Engineer: The site on this Bacillaceae hydrogenase maturation protease mixes exposed hydrophobic side chains with a cluster of acids, so a minibinder faces both greasy and charged surface.

The target is: MDSIIVLGIGNQLMMDDGIGIYIVEKLKKQNKDNRIQYVIGESDIDYCLNVIEKAEFIIIVDAAISGKTPGEITVFPLHALTYQEELGFSSHNLHFLNLICHSNKRYKGIIIGIEPHEVNFHFGLSHLLDKRFSAITKKVNQIINKHVIGR

The starting binder is: MFDDSDDIDVKQIIVAIKEALKLFKKRIKRKRKVGLIKSSSDLYASINEFKSEFYPLLKEYLESNGFSPEQQKRVLDIFERLFEEFVKELQ

Co-folded model of the target and the binder:
């Protein structure tokens, strides 16, 4: 049975920068598929590296600024980050992503990026993303399931 | 300058501080479970790391959002007391 880790990263103290954590928290409570381990990693690099060490496939859920409409989802292959600037991710997550991209381990996976509406020192989502949270979570779940099928 | 409306803004920040401490407690539990925190030295390293992450964010927020120097000092003093109590609970 393949081991798949869905890792929520970000910072819940910074409004929509917490969206990846909130989504993974909800999906973890709803999960009925024992092939998938949902993990809350925050921006804790040591912890994140520890939990993904033996994963066969990694799905990272994070806020990503790409100039799109708030709540819009963009999917990136992990290996595609090797050659691109990281303008869409927070500085804490850039360091973690850079480490896994340059690892001898050669991690396989994707990043599911959700466009933030607002990033400020505030616990909880912006009003806009809070209203769209269930719909965004449903779309993220569909993407995850697509990558789990046939494993 | 220290009217009741200013106390409401300070109360909201204190709530955010308490929520941040709850998140840090969960972080400690996770790291212990996987063996990244085994000793008192490991624990204090994690405590220092968290404070280094949180304290600048709090200071920057207070400076950028129109809090008086007196309000800033009051919030930071409350943070230090809450943090000291929190560290004692972890031991």
């Amino acid at each position: 049975m393949d081991s798949i880790i869905v890792l929520g990263i970000g910072n819940q103290l910074m409004m929509d920068d917490g969206i990846g954590i909130y989504i993974v928290e909800k999906l973890k409570k709803q999960n009925k598929d024992n092939r998938i381990q949902y993990v809350i990693g925050e921006s804790d690099i040591d912890y994140c590296l520890n939990v993904i060490e033996k994963a066969e496939f990694i799905i990272i859920v994070d806020a990503a600024i790409s100039g799109k409409t708030p709540g819009e989802i963009t999917v990136f292959p992990l290996h595609a980050l090797t050659y691109q600037e990281e303008l869409g991710f927070s500085s804490h997550n850039l360091h973690f992503l850079n480490l896994i991209c340059h690892s001898n381990k050669r991690y396989k996976g994707i990043i599911i990026g959700i466009e933030p509406h607002e990033v400020n020192f505030h616990f909880g989502l912006s009003h806009l993303l809070d209203k769209r949270f269930s719909a965004i979570t449903k779309k993220v779940n569909q993407i995850i399931n697509k990558h789990v099928i046939g494993r | 300058m220290f009217d009741d409306s200013d106390d409401i803004d300070v109360k909201q920040i204190i709530v955010a501080i308490k929520e941040a401490l709850k998140l840090f407690k969960k972080r400690i539990k996770r790291k212990r479970k996987v063996g990244l925190i085994k000793s008192s030295s490991d624990l204090y390293a994690s405590i220092n790391e968290f404070k280094s992450e949180f304290y600048p964010l709090l200071k920057e927020y207070l400076e950028s959002n129109g809090f008086s120097p007196e309000q800033q000092k009051r919030v930071l003093d409350i943070f230090e007391r809450l943090f000291e109590e929190f560290v004692k609970e972890l031991q």

Analyst: None of these binders has been made or assayed; all structures and binding effects are predictions. Initially, the binder's first helix runs from target L13 and F123 to the acids E42 and D44, while its second helix lies against target F121.

Engineer: How's binding affected by A20P/R30Q, both in the first helix?

Analyst: Very negatively, in the prediction, so the starting design stays. Binder A20 rests on target L13, while R30 pairs with target E42 and lies against I40 and Y47. The variant has no reliable pose. Proline may distort the helix, and glutamine lacks the charge, but their effects can't be separated.

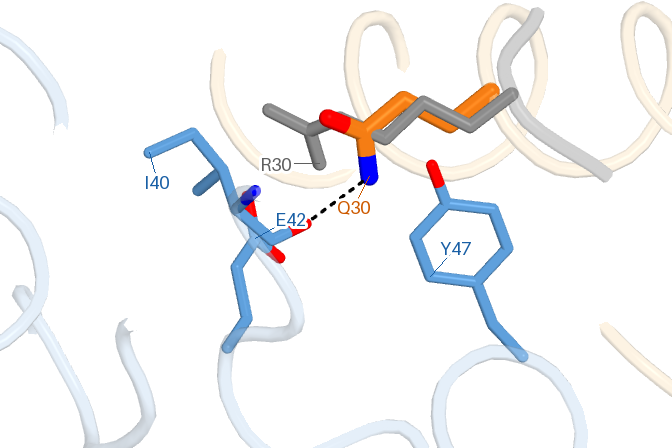
R30Q beside target I40, E42 and Y47, with the old side chain gray, the new one orange and target residues blue. Only one of the repeated predictions is pictured each time, with dashes for its possible hydrogen bonds; the discussion ignores those that don't recur across predictions.

Engineer: Should L58M/Y61H, in the second helix, go into the affinity-maturation round?

Analyst: Yes; it seems to boost predicted binding, and this becomes the working design. Histidine keeps tyrosine's contact with target F121, while methionine only grazes the ring that leucine rested on. Those contacts don't explain the gain.

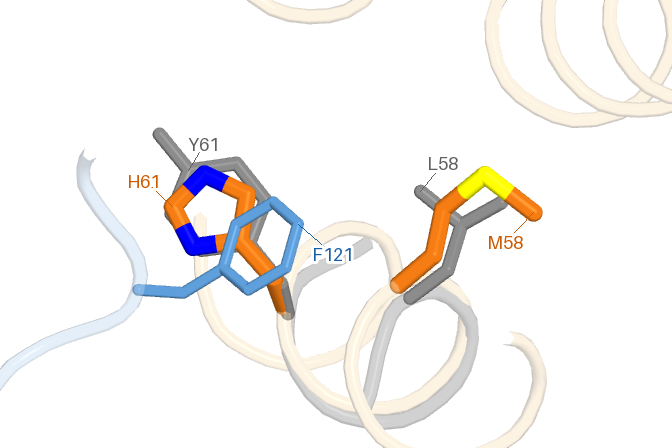
L58M and Y61H beside target F121.

Engineer: What's your best estimate: does K31W/L36V strengthen, weaken or preserve binding?

Analyst: Weakens it greatly, by this estimate, so we drop it. Binder K31, in the first helix, forms salt bridges with target D44 and D46; L36, in the following loop, covers target D46, Y47 and N50. No dependable pose emerges. A bulky, neutral tryptophan plausibly suits those acids poorly, though valine may contribute.

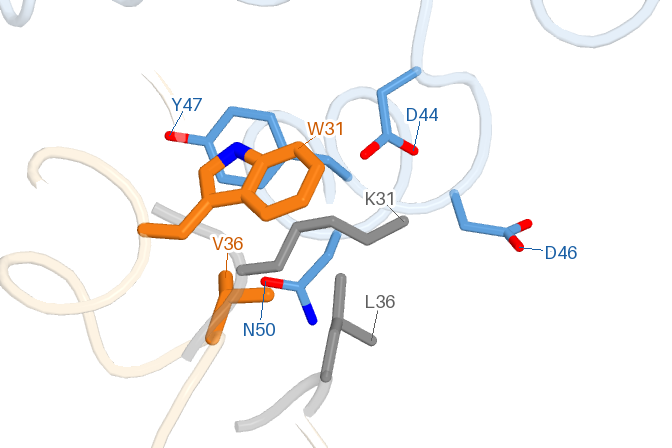
K31W and L36V beside target D44, D46, Y47 and N50.

Engineer: How's binding affected by L36V/M58F?

Analyst: Negatively, as modelled, and the working design stands. The shorter valine reaches target N50 but loses D46 and Y47, and binder V34 loses N50. Phenylalanine makes fuller contact with target F121 than methionine does. Reduced coverage around Y47 may be the cost, though neither mutation is isolated.

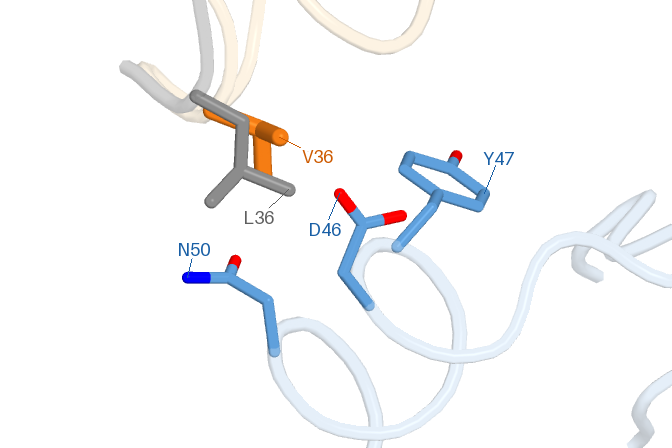
L36V beside target D46, Y47 and N50.

Engineer: Should the first-helix pair E19H/K31R go into the round?

Analyst: Yes; predicted binding rises, and both join the working design. Histidine lies against target F123, as glutamate did. Arginine keeps the salt bridge to target D44 but gives up lysine's contacts with D46 and Y47. Removing a negative charge may help against an acidic site, but the contacts offer no clear explanation.

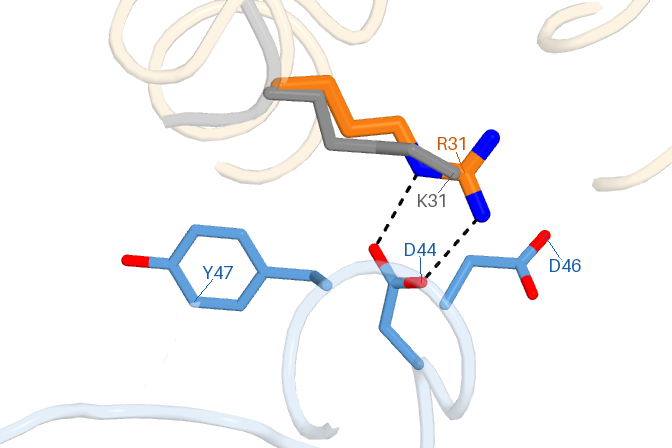
K31R beside target D44, D46 and Y47.

Engineer: Would you estimate that R30N/R31K strengthens, weakens or preserves binding?

Analyst: Weakens it sharply, by this estimate, so neither is kept. Binder R30 pairs with target E42 and hydrogen-bonds to the I40 backbone; the short, neutral asparagine retains only the Y47 contact. Lysine still pairs with target D44, which makes position 30 the likelier culprit.

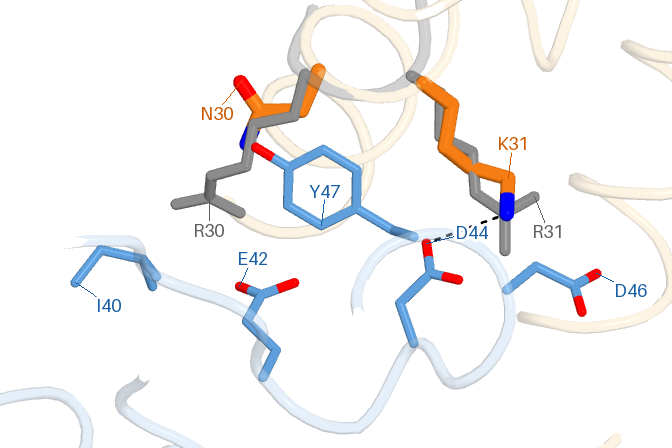
R30N and R31K beside target I40, E42, D44, D46 and Y47.

Engineer: How's binding affected by R27A/Q91E?

Analyst: It isn't, really, in the prediction, and the working design is unchanged. Alanine in the first helix gives up arginine's salt bridge to target E42 and only brushes E42 and D44. Binder position 91, at the chain's end, makes no lasting contact either way. That bridge looks dispensable, perhaps because binder R30 also pairs with E42.

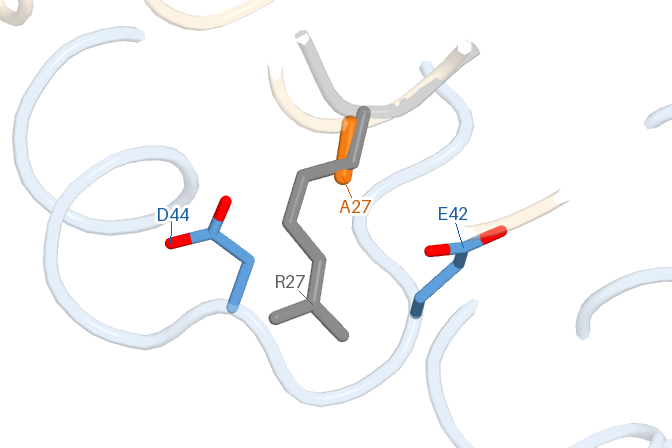
R27A beside target E42 and D44.

Engineer: Should A16Q/L82R go into the round?

Analyst: Yes; it seems to improve computed binding, and both enter the working design. In the first helix, alanine touches only target F121. Glutamine lies against F121, H122 and F123, and its amide hydrogen-bonds to the backbone of target L13 and F123. Binder position 82, in the third helix, stays off the target, so Q16 is the likelier source, though it isn't tried alone.

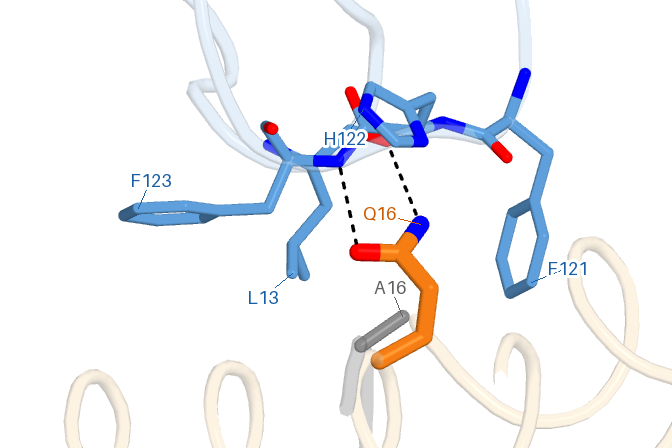
A16Q beside target L13, F121, H122 and F123.

Engineer: By your best estimate, does R31K/M58R strengthen, weaken or preserve binding?

Analyst: Weakens, by this estimate, so it's set aside. Lysine keeps the bridge to target D44 and adds contact with Y47. Binder M58 now sits against target F121, whereas arginine hardly reaches it, and binder Q16 loses its hydrogen bond to target L13. A charge may be unwelcome beside that hydrophobic patch, but the lysine could share the blame.

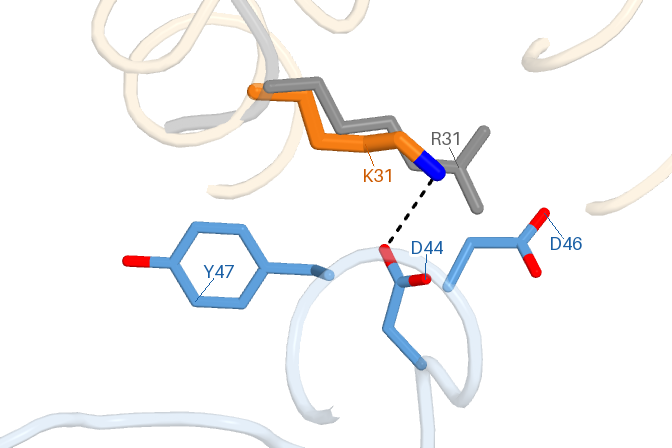
R31K beside target D44, D46 and Y47.

Engineer: How's binding affected by I13M/K38R?

Analyst: Hardly at all, as computed, and neither is adopted. At binder position 13, in the first helix, methionine rests on target F121 as isoleucine does, one hydrophobic side chain replacing another. Neither lysine nor arginine at binder loop position 38 holds a contact.

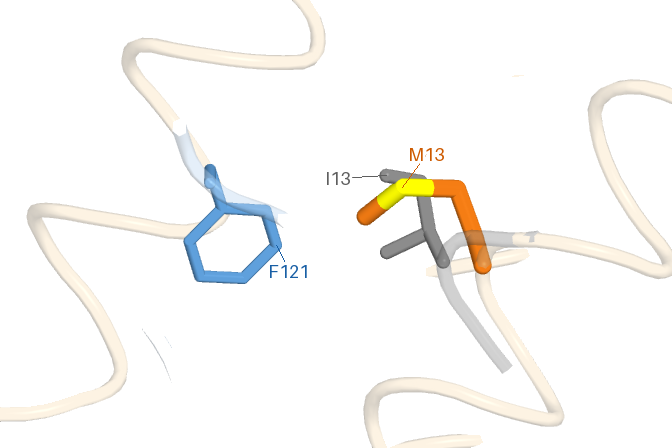
I13M beside target F121.

Engineer: Should R31G/E53A go into the round?

Analyst: No; it seems to undermine predicted binding. Glycine loses the salt bridge to target D44, and binder R27 switches from E42 to D44. Alanine, in the second helix, loses only a faint contact with target S43. The missing charge at 31, or glycine's tendency to loosen helices, could account for the decline.

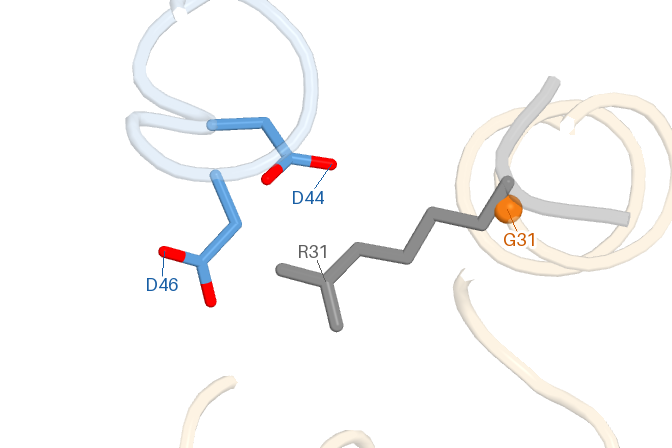
R31G beside target D44 and D46.

Engineer: Does I13M/K33E strengthen, weaken or preserve binding, at your best guess?

Analyst: Preserves it, by this estimate, and we keep the working design. Methionine again takes over isoleucine's contact with target F121. Binder position 33, in the first helix, has no steady partner before or after, which probably explains why reversing its charge is tolerated.

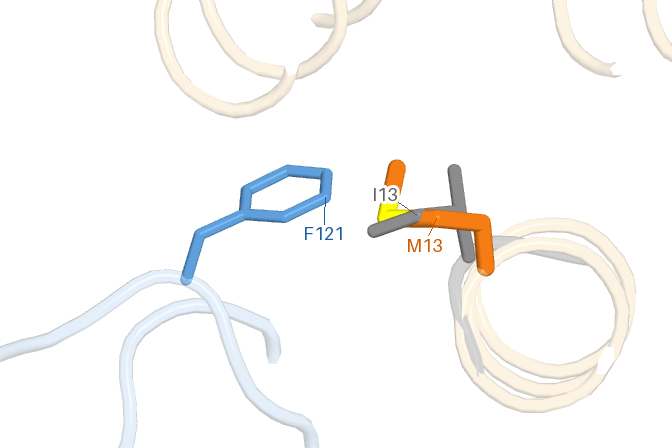
I13M beside target F121.

Engineer: How's binding affected by Q12E/I13M, neighbours in the first helix?

Analyst: Not appreciably, in the model, so they aren't carried forward. Glutamate hydrogen-bonds to target H122, where glutamine had no stable contact, and methionine stays on F121. However, binder Q16 loses its hydrogen bond to target L13 and its packing against F123, so gains and losses may cancel.

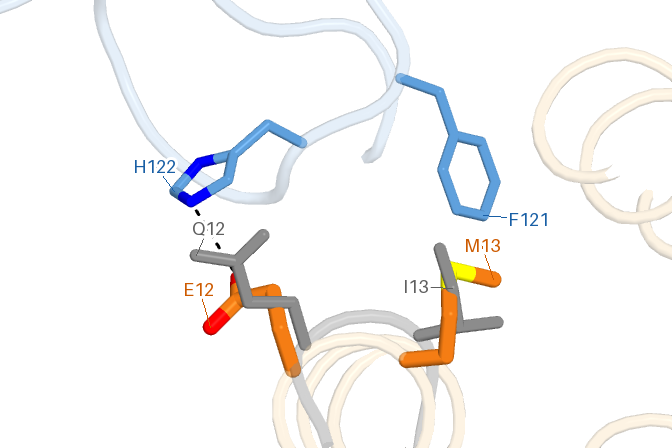
Q12E and I13M beside target F121 and H122.

Engineer: Should R27F/R30K go into the round?

Analyst: No; binding is predicted to fall. Phenylalanine trades the bridge to target E42 for contact with D44. Lysine keeps position 30's contacts with target E42 and Y47, and hydrogen-bonds to the I40 backbone. Since alanine is tolerated at 27, the lost bridge alone seems insufficient. A ring against an acid may be costly, or lysine may replace arginine imperfectly.

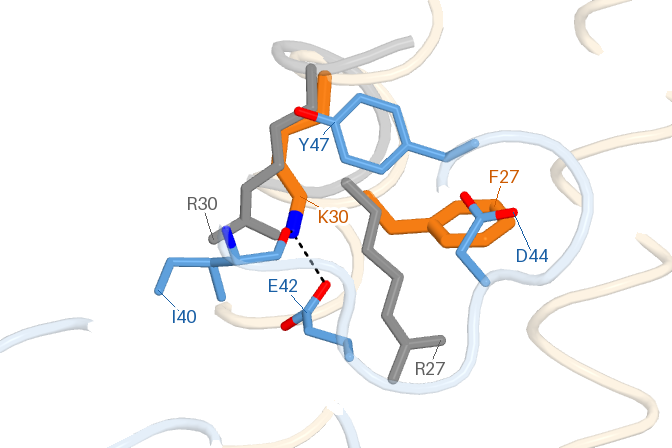
R27F and R30K beside target I40, E42, D44 and Y47.

Engineer: Do you expect I13K/R27E to strengthen, weaken or preserve binding?

Analyst: Weaken it severely, by this estimate, so it's rejected. The binder adopts a different pose: lysine loses isoleucine's contact with target F121, and glutamate, without arginine's bridge to E42, just skims target V119. Charge beside the aromatic ring and repulsion from the acids could both contribute.

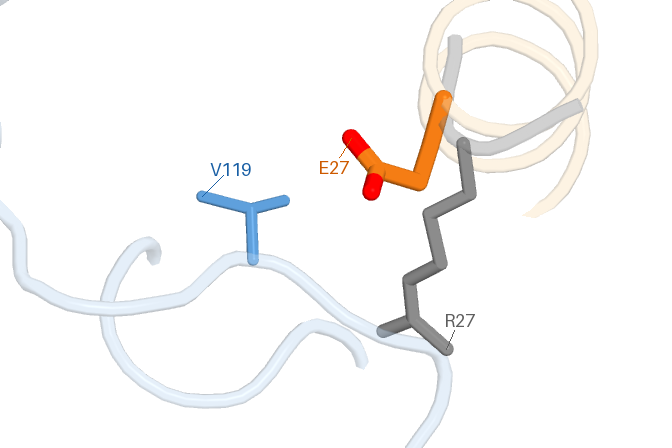
R27E near target V119, with the old binder laid onto the new pose.

Engineer: Which design comes out best?

Analyst: The one carrying A16Q/E19H/K31R/L58M/Y61H/L82R, with a confidently modelled interface and far better predicted binding than the start. Its sequence is: MFDDSDDIDVKQIIVQIKHALKLFKKRIKRRRKVGLIKSSSDLYASINEFKSEFYPLMKEHLESNGFSPEQQKRVLDIFERRFEEFVKELQ

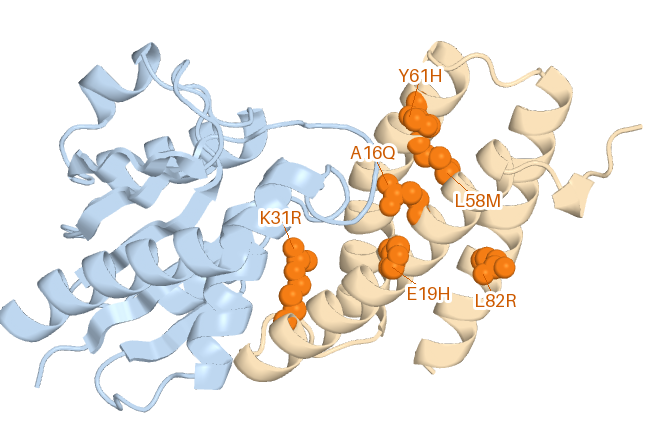
The final complex, with the target pale blue, the binder pale orange and side chains that differ from the start as orange spheres.

Engineer: So what does this target want from a binder?

Analyst: The predictions favor uncharged side chains around target L13, F121 and F123: isoleucine or methionine at binder position 13, with H19, A20, L23, F54, L57, M58 and H61. Glutamine at 16 adds hydrogen bonds to the target backbone. Facing target E42 and D44, they favor arginines at binder positions 30 and 31, while 27 tolerates alanine. Binder V34 and L36 cover target Y47.

Because the mutations come in pairs, the cautions are inferences. Avoid proline or glycine in the first helix, positive charge at 13 or 58, an acid or bulky ring at 27, neutral residues at 30 or 31, and a shorter side chain at 36.